The target is a DUF2493 domain-containing protein from Planctomycetales, with the sequence: MKVLVCGSRGWTRKDLIFDQLQLLEGEVIVIHGAARGADTHAGEVAEELNFDVFACPADWKRYGRAAGIIRNRQMLDDYQPELVLAFVRNWGRSPGSRHTVDLALQRGLDVRVFDEAGPLEVEL

The starting binder is a nanobody, numbered sequentially rather than by an antibody scheme: EVQLVESGGGLVQPGGSLRLSCAASGFTISGYSMAWFRQAPGKEREFVAESFSSRHKVYGASVVGRFTMSRDDSKNTVYLQMNSLRAEDTAVYYCAAEDLNSENWGFDYWGQGTLVTVSS

This is the structural model for those sequences.
């Protein structure tokens, strides 16, 4: 199964990412945007769990402040993951993660969102 | 001129319910992501709920299972049904809107808020 991990650059709770990724069964491929925080921790956790990892850096020079959202859309298009996990410190201040989650939901993907207090409720 | 006007706040006992309304004028909400935030005295503003223009919803961890957000595009209004209220829900509740066609993503418009007090 392919899982896309996104979230805050300030995310520090690697243990929460581990808790979610360890629940996945079978051959797992973790896709992330190579940013610091949630993305980097997801790559580290995936390696600890012996999952395959694809890192997809954003093109900041070409797209500026929109590069992260554009890269996340490209990851959805190119890899077509079955699951999206978002680890967000402050949902209301995370427009990139919010737009990625909205796009994933519109595509009918399984989407799970967490902040440091726990899971947010996602309603279809 | 764009306005968001919240109403429905007040004093309620623990375990009680309130329904907040946010009426929008100067724009139509149909293309917007609409959200509720709250701020208790001495605390940072906290996310409560968001309804995307696609009508998918996200609720903050502290209100899961207790609050329900809805939107009525024909009345240009969003609602927050708050059930099983607790003292910790005491705050000023704000409505906010994000223009999905904006070059700068983030909530552009904010209401002035409505006070909810949960007390015995």
């Amino acid at each position: 199964m392919k899982v896309l991990v996104c979230g805050s650059r300030g995310w520090t709770r690697k243990d929460l990412i581990f808790d979610q990724l360890q629940l996945l069964e079978g051959e797992v491929i973790v896709i992330h945007g190579a940013a610091r925080g949630a993305d980097t921790h997801a790559g580290e956790v995936a390696e600890e769990l012996n999952f395959d990892v694809f890192a997809c850096p954003a093109d900041w020079k070409r797209y500026g402040r929109a590069a992260g959202i554009i890269r996340n859309r490209q990851m959805l298009d190119d890899y077509q993951p079955e699951l999206v996990l978002a680890f967000v410190r402050n949902w209301g201040r995370s427009p990139g993660s919010r737009h990625t989650v909205d796009l994933a939901l519109q595509r009918g993907l399984d989407v799970r969102v967490f902040d440091e207090a726990g899971p947010l409720e996602v309603e279809l | 001129e764009v306005q968001l006007v919240e109403s429905g706040g007040g004093l309620v006992q623990p375990g009680g319910s309130l329904r907040l309304s946010c009426a929008a004028s100067g724009f139509t909400i149909s293309g917007y992501s609409m959200a509720w935030f709250r701020q208790a005295p001495g605390k940072e503003r906290e996310f409560v709920a968001e309804s995307f223009s696609s009508r998918h919803k996200v609720y903050g961890a502290s209100v899961v299972g207790r609050f329900t957000m809805s939107r009525d595009d024909s009345k240009n209004t969003v609602y927050l049904q708050m059930n099983s209220l607790r003292a910790e829900d005491t705050a000023v509740y704000y409505c906010a809107a994000e223009d999905l066609n904006s070059e700068n993503w983030g909530f552009d418009y904010w209401g002035q808020g409505t006070l909810v007090t949960v007390s015995s």

All structures and binding effects described here are computed, and none has been measured.

Round 1 changes F to L at binder position 107, in CDR3, and the verdict is greatly reduced predicted binding. In the parent, meaning the best design so far, F107 rests against the target's R98. The variant has no reliable pose, so its contacts cannot be read. An aromatic ring offers arginine a broad, flat face that leucine lacks, which may explain the loss. F107 stays.

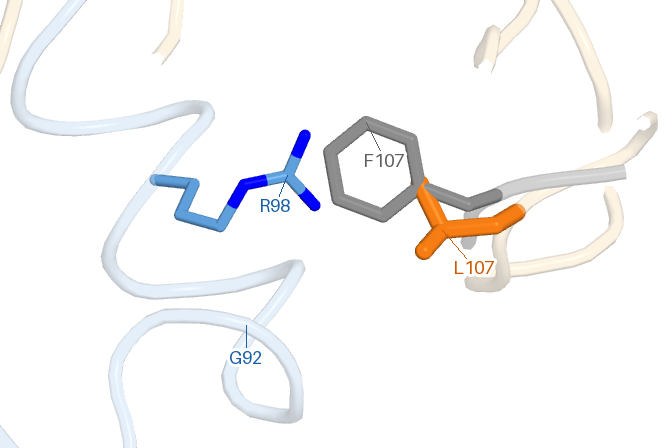
F to L at position 107, overlaid on the parent's pose, with the old side chain gray, the new one orange and target residues G92 and R98 blue. The close-ups each come from a single predicted structure, whose polar contacts are dashed; the description keeps to bonds found in a majority of the models.

In round 2, the outcome of E to R at position 50, in CDR2, is a severely destabilized modelled complex. The parent's E50 hydrogen-bonds to target W91 and forms a salt bridge with target R98. The variant cannot be placed with confidence, but reversing the charge probably turns attraction to R98 into repulsion. The mutation is dropped.

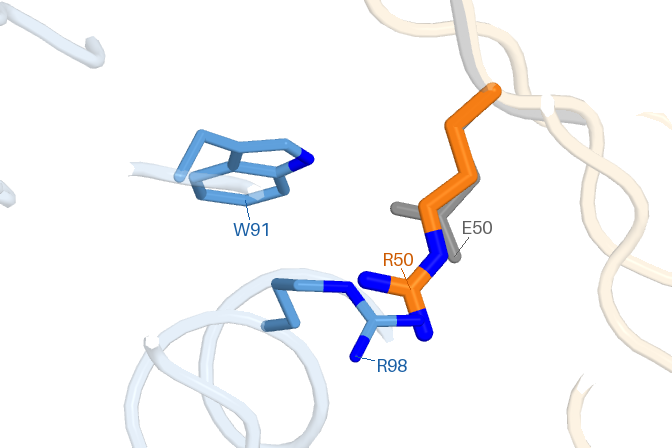
E to R at position 50, overlaid on the parent's pose, with target W91 and R98.

The round 3 variant, S to R at position 33 in CDR1, is predicted to be a far weaker binder than the parent. S33 only grazes target R98, and with arginine there no dependable pose emerges. A long, positive side chain may crowd and repel R98, so even a marginal contact can limit what fits. Serine is retained.

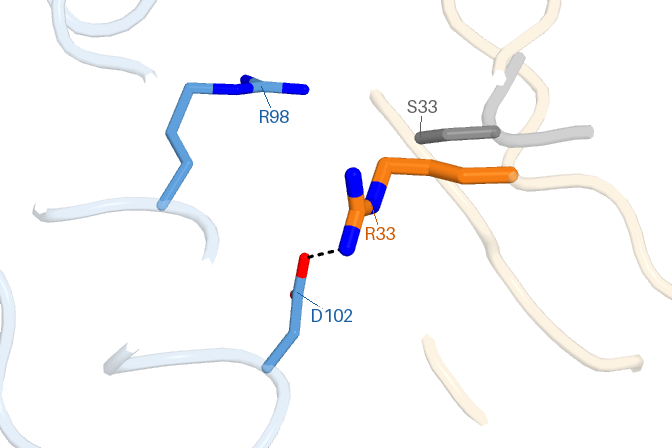
S to R at position 33, with target R98 and D102.

Should the binder carry round 4's mutation, W to Q at position 105 in CDR3, its affinity is expected to hold about steady. W105 lies against target A66, I69 and P95. Glutamine keeps the latter two contacts, while binder F52 picks up packing against target V101 and L105. The large ring therefore seems dispensable in this setting, but with no clear gain the parent stands.

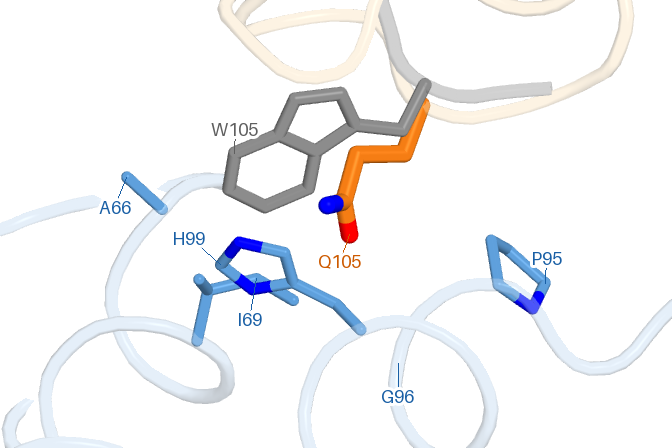
W to Q at position 105, with target A66, I69, P95, G96 and H99.

Round 5 pairs S to R at position 54 with Y to M at position 59, both in CDR2, and the verdict is much poorer predicted binding. In the parent, S54 hydrogen-bonds to target D102. Y59 pairs its backbone with that of target E121, lies against E121 and E123, and hydrogen-bonds to E123. Methionine lacks tyrosine's ring and hydroxyl, and arginine may be too bulky at 54. The variant gives no trustworthy pose, the two effects cannot be separated, and neither mutation is kept.

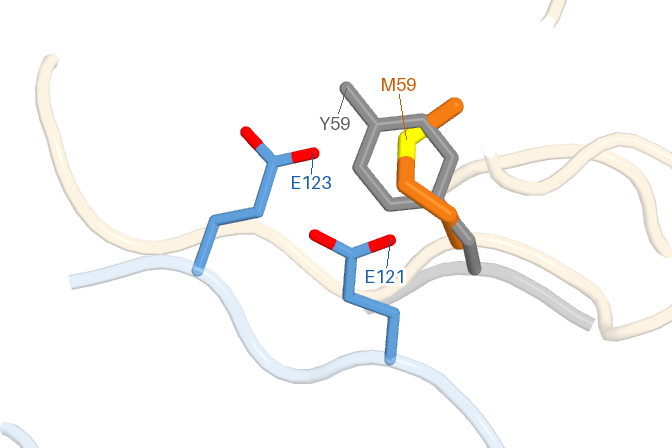
Y to M at position 59, with target E121 and E123.

In round 6, the outcome of S to D at position 54 with Y to R at position 59 is a far less stable computed complex. Again no pose is reliable. Aspartate would put a negative charge where serine bonded to target D102, also negative. Arginine might seem suited to target E121 and E123, but any such attraction fails to rescue this pair. Both are discarded.

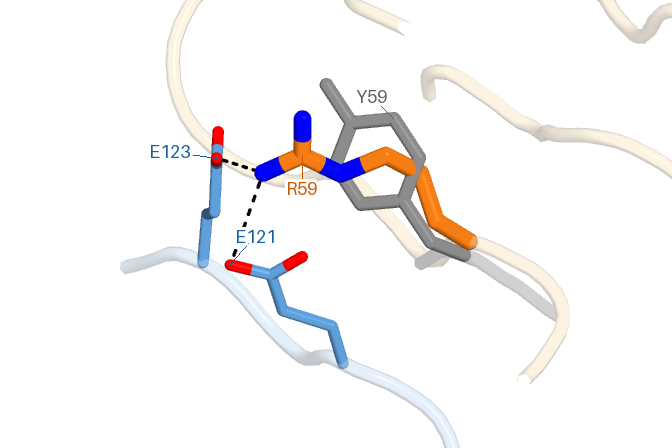
Y to R at position 59, with target E121 and E123.

The round 7 variant, F to N at position 52 in CDR2 plus W to T at position 105, is modelled as a much weaker binder than the parent. N52 keeps phenylalanine's contact with target D102 and adds a hydrogen bond to it. T105, however, loses target A66 and I69 and only brushes P95. Hydrogen bonds from binder Y59 to target E123 and from the binder's G65 backbone to target E121 also disappear. The new polar contact apparently cannot repay these losses, and the parent is unchanged.

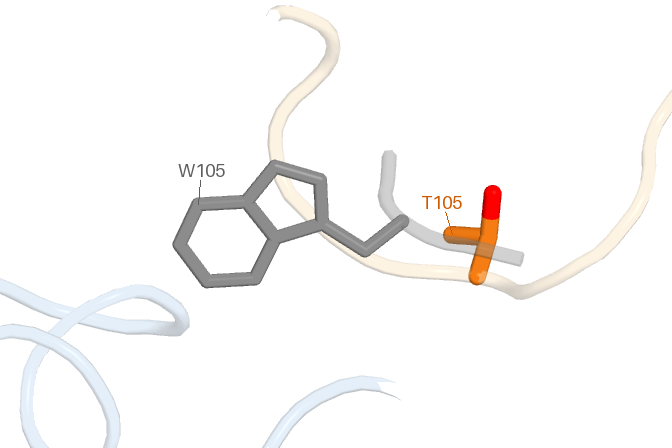
W to T at position 105, with the parent overlaid on the variant's pose.

Should the binder carry H to A at position 56 in CDR2, as in round 8, its affinity is predicted to rise. H56 touches target L105 and L124, whereas alanine reaches only L105, and the salt bridge from binder K57 to target E123 is lost. These contacts do not explain the gain, though a small nonpolar group may sit more comfortably beside leucine. This variant becomes the parent.

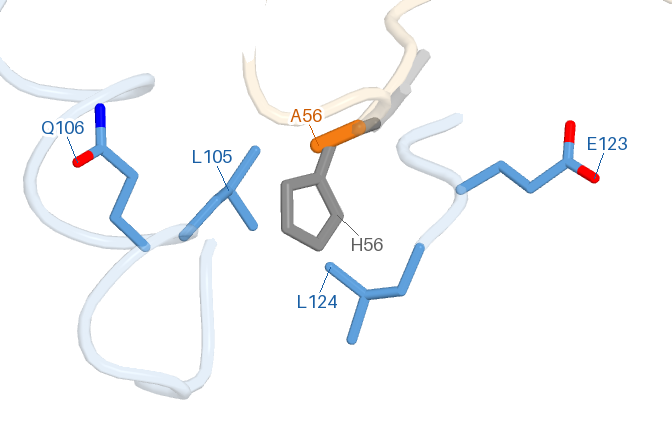
H to A at position 56, with target L105, Q106, E123 and L124.

Round 9 changes G to E at position 106, in CDR3, and the verdict is essentially unchanged predicted binding. Neither glycine nor glutamate makes lasting contact with the target here, so the added charge presumably has little to attract or repel. The parent keeps G106.

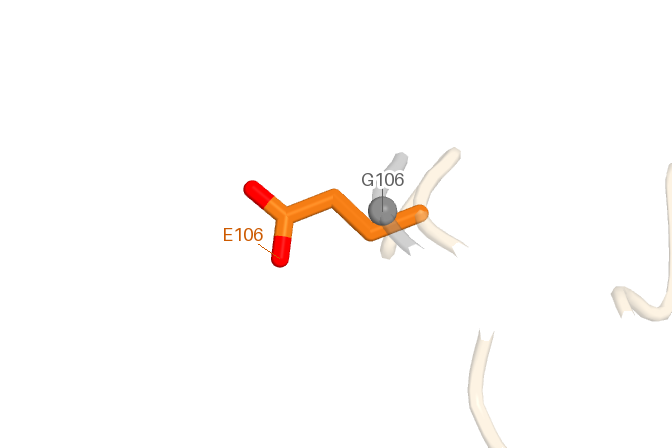
G to E at position 106, with no target residue near enough to draw.

In round 10, the outcome of L to Y at position 100, in CDR3, is a modelled complex about as stable as before. Leucine leans on target R98, while tyrosine leans on target D102 instead. This looks like an even exchange of packing partners along the same helix, and it is not carried forward.

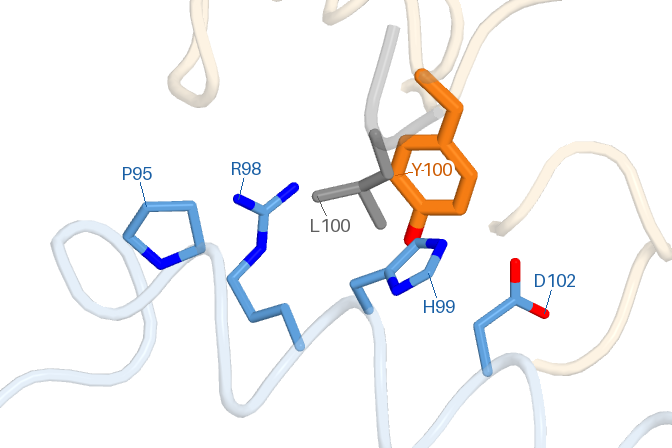
L to Y at position 100, with target P95, R98, H99 and D102.

The round 11 variant, F to P at position 52 plus S to N at position 102 in CDR3, is predicted to bind far more weakly than the parent. In this parent, F52 covers target V101, D102 and L105, while binder S102 merely skims target I69. The variant has no convincing pose. Proline removes the aromatic ring and constrains the backbone, making it the likelier culprit, though it is not tested alone. Both mutations are dropped.

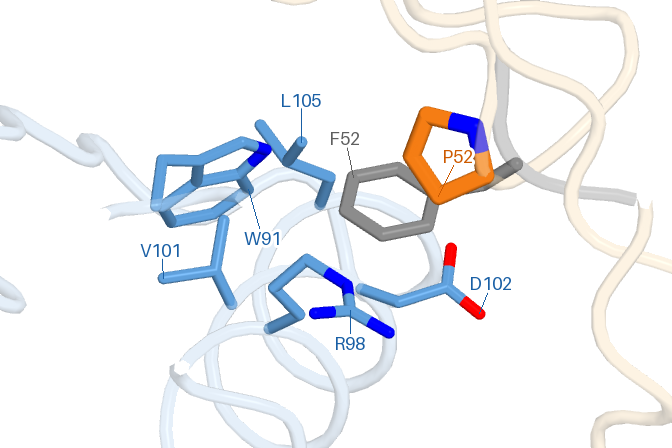
F to P at position 52, with target W91, R98, V101, D102 and L105.

Should the binder carry round 12's pair, F to I at position 52 and E to S at position 98 in CDR3, its affinity is expected to fall. Isoleucine contacts target W91 and L105 but gives up V101 and D102. Meanwhile, the salt bridge from binder E98 to target R98 becomes a hydrogen bond from serine. Either mutation could contribute, although every pair that replaces F52 has fared poorly. The parent stays.

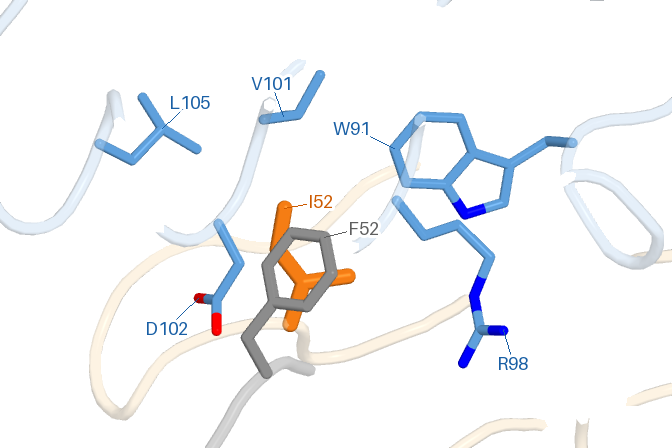
F to I at position 52, with target W91, R98, V101, D102 and L105.

Round 13 combines S to T at position 33 with E to D at position 103 in CDR3, and the verdict is reduced predicted binding. Threonine, like serine, hardly reaches target R98. E103 rests on target A66, while the shorter aspartate only grazes target R65. Lost reach at 103 or added bulk at 33 could be responsible, so even conservative substitutions can carry a cost. Neither is adopted.

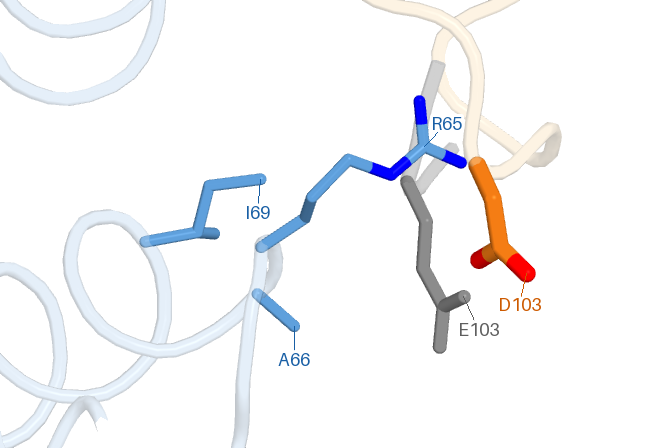
E to D at position 103, with target R65, A66 and I69.

In round 14, the outcome of E to N at position 98 with G to E at position 106 is a more stable computed complex. N98 hydrogen-bonds to target R98 in place of the salt bridge, and E106 now sits against target P95. Binder W105 gains packing against target R98 and D102, plus a backbone hydrogen bond to R98, which suggests that CDR3 settles differently. Since E106 alone was neutral in round 9, N98 appears necessary for the gain, but it may need E106 alongside it. Both enter the parent.

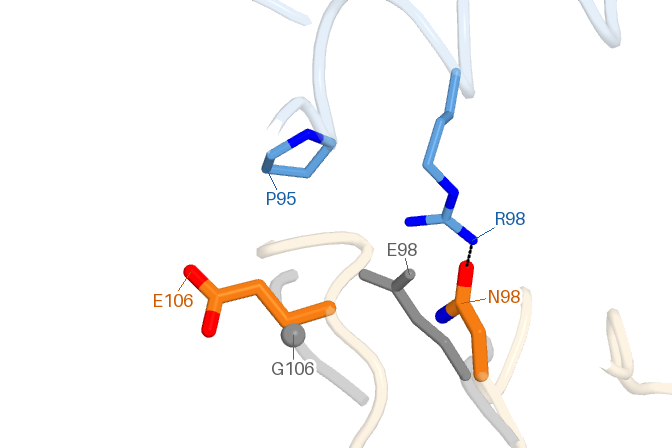
E to N at position 98 and G to E at position 106, with target P95 and R98.

The round 15 variant, Y to P at position 59 plus W to G at position 105, is a far weaker predicted binder than its parent. Proline, which has no backbone NH, loses the pairing with target E121 and the contacts with E123, and binder K57 stops packing against E123. W105 had spread across target P95, R98, H99 and D102, whereas glycine scarcely reaches P95 and R98. A new backbone hydrogen bond from binder L100 to target H99 evidently cannot offset damage to both patches. The pair is rejected.

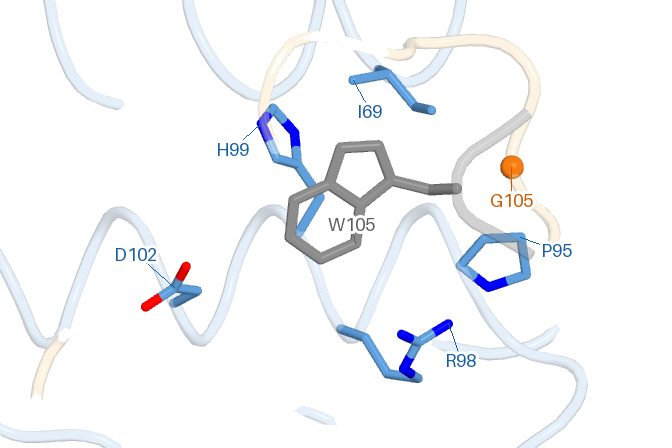
W to G at position 105, with target I69, P95, R98, H99 and D102.

Should the binder carry L to K at position 100, as in round 16, its modelled affinity rises. In the current parent, L100 has no persistent target contact, while lysine forms a salt bridge with target D102. Elsewhere, binder F52 gains contact with target R98, and binder K57 regains its salt bridge with target E123, although Y59 loses its hydrogen bond to that residue. Tyrosine reached D102 without benefit in an earlier parent, so the complementary charge is probably what helps. K100 is kept.

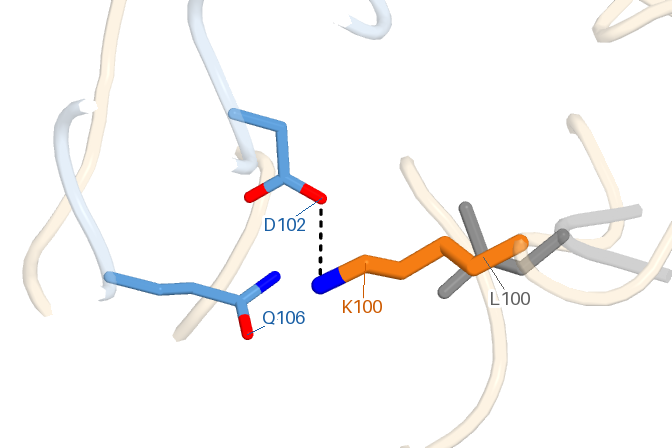
L to K at position 100, with target D102 and Q106.

The best design overall carries H to A at position 56, E to N at 98, L to K at 100 and G to E at 106. It is predicted to bind far better than the starting nanobody, with a confidently modelled interface.

Its sequence is: EVQLVESGGGLVQPGGSLRLSCAASGFTISGYSMAWFRQAPGKEREFVAESFSSRAKVYGASVVGRFTMSRDDSKNTVYLQMNSLRAEDTAVYYCAANDKNSENWEFDYWGQGTLVTVSS

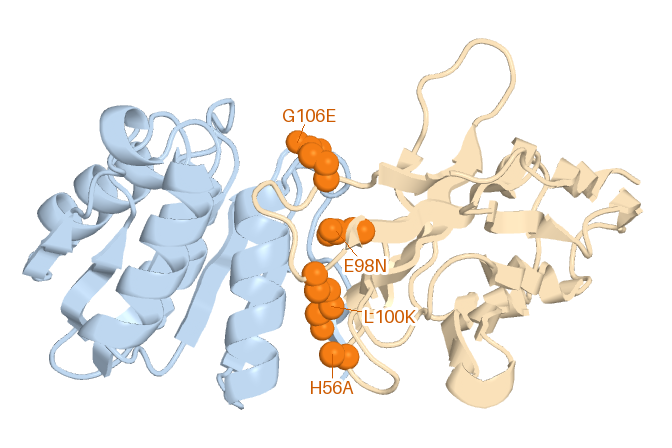
The whole final complex, with the target pale blue, the binder pale orange and the side chains that differ from the start as orange spheres.

The predictions favor a binder that surrounds the target's R98 and complements the rest of its helix. Around R98, that means an acid at binder position 50, an aromatic ring at 107 and a neutral hydrogen-bonding asparagine at 98, accompanied by glutamate at 106. Farther along, they favor lysine at 100 for target D102, phenylalanine at 52 across target V101 and L105, and a small alanine at 56. Tryptophan at binder position 105 packs broadly in the best design, although glutamine served about as well in the starting one.

They also favor keeping binder K57 and Y59 paired, backbone to backbone, with the target strand at E123 and E121. Nearby, nonpolar binder residues F37, F47 and V58 cover the patch formed by target W91, G92 and L120.

The clearest things to avoid are arginine at binder positions 33 or 50, close to the target's R98, and loss of the ring at 107. Replacing F52, S54 or Y59, or shrinking W105 to threonine or glycine, also looks unfavorable, though that evidence comes only from paired mutations.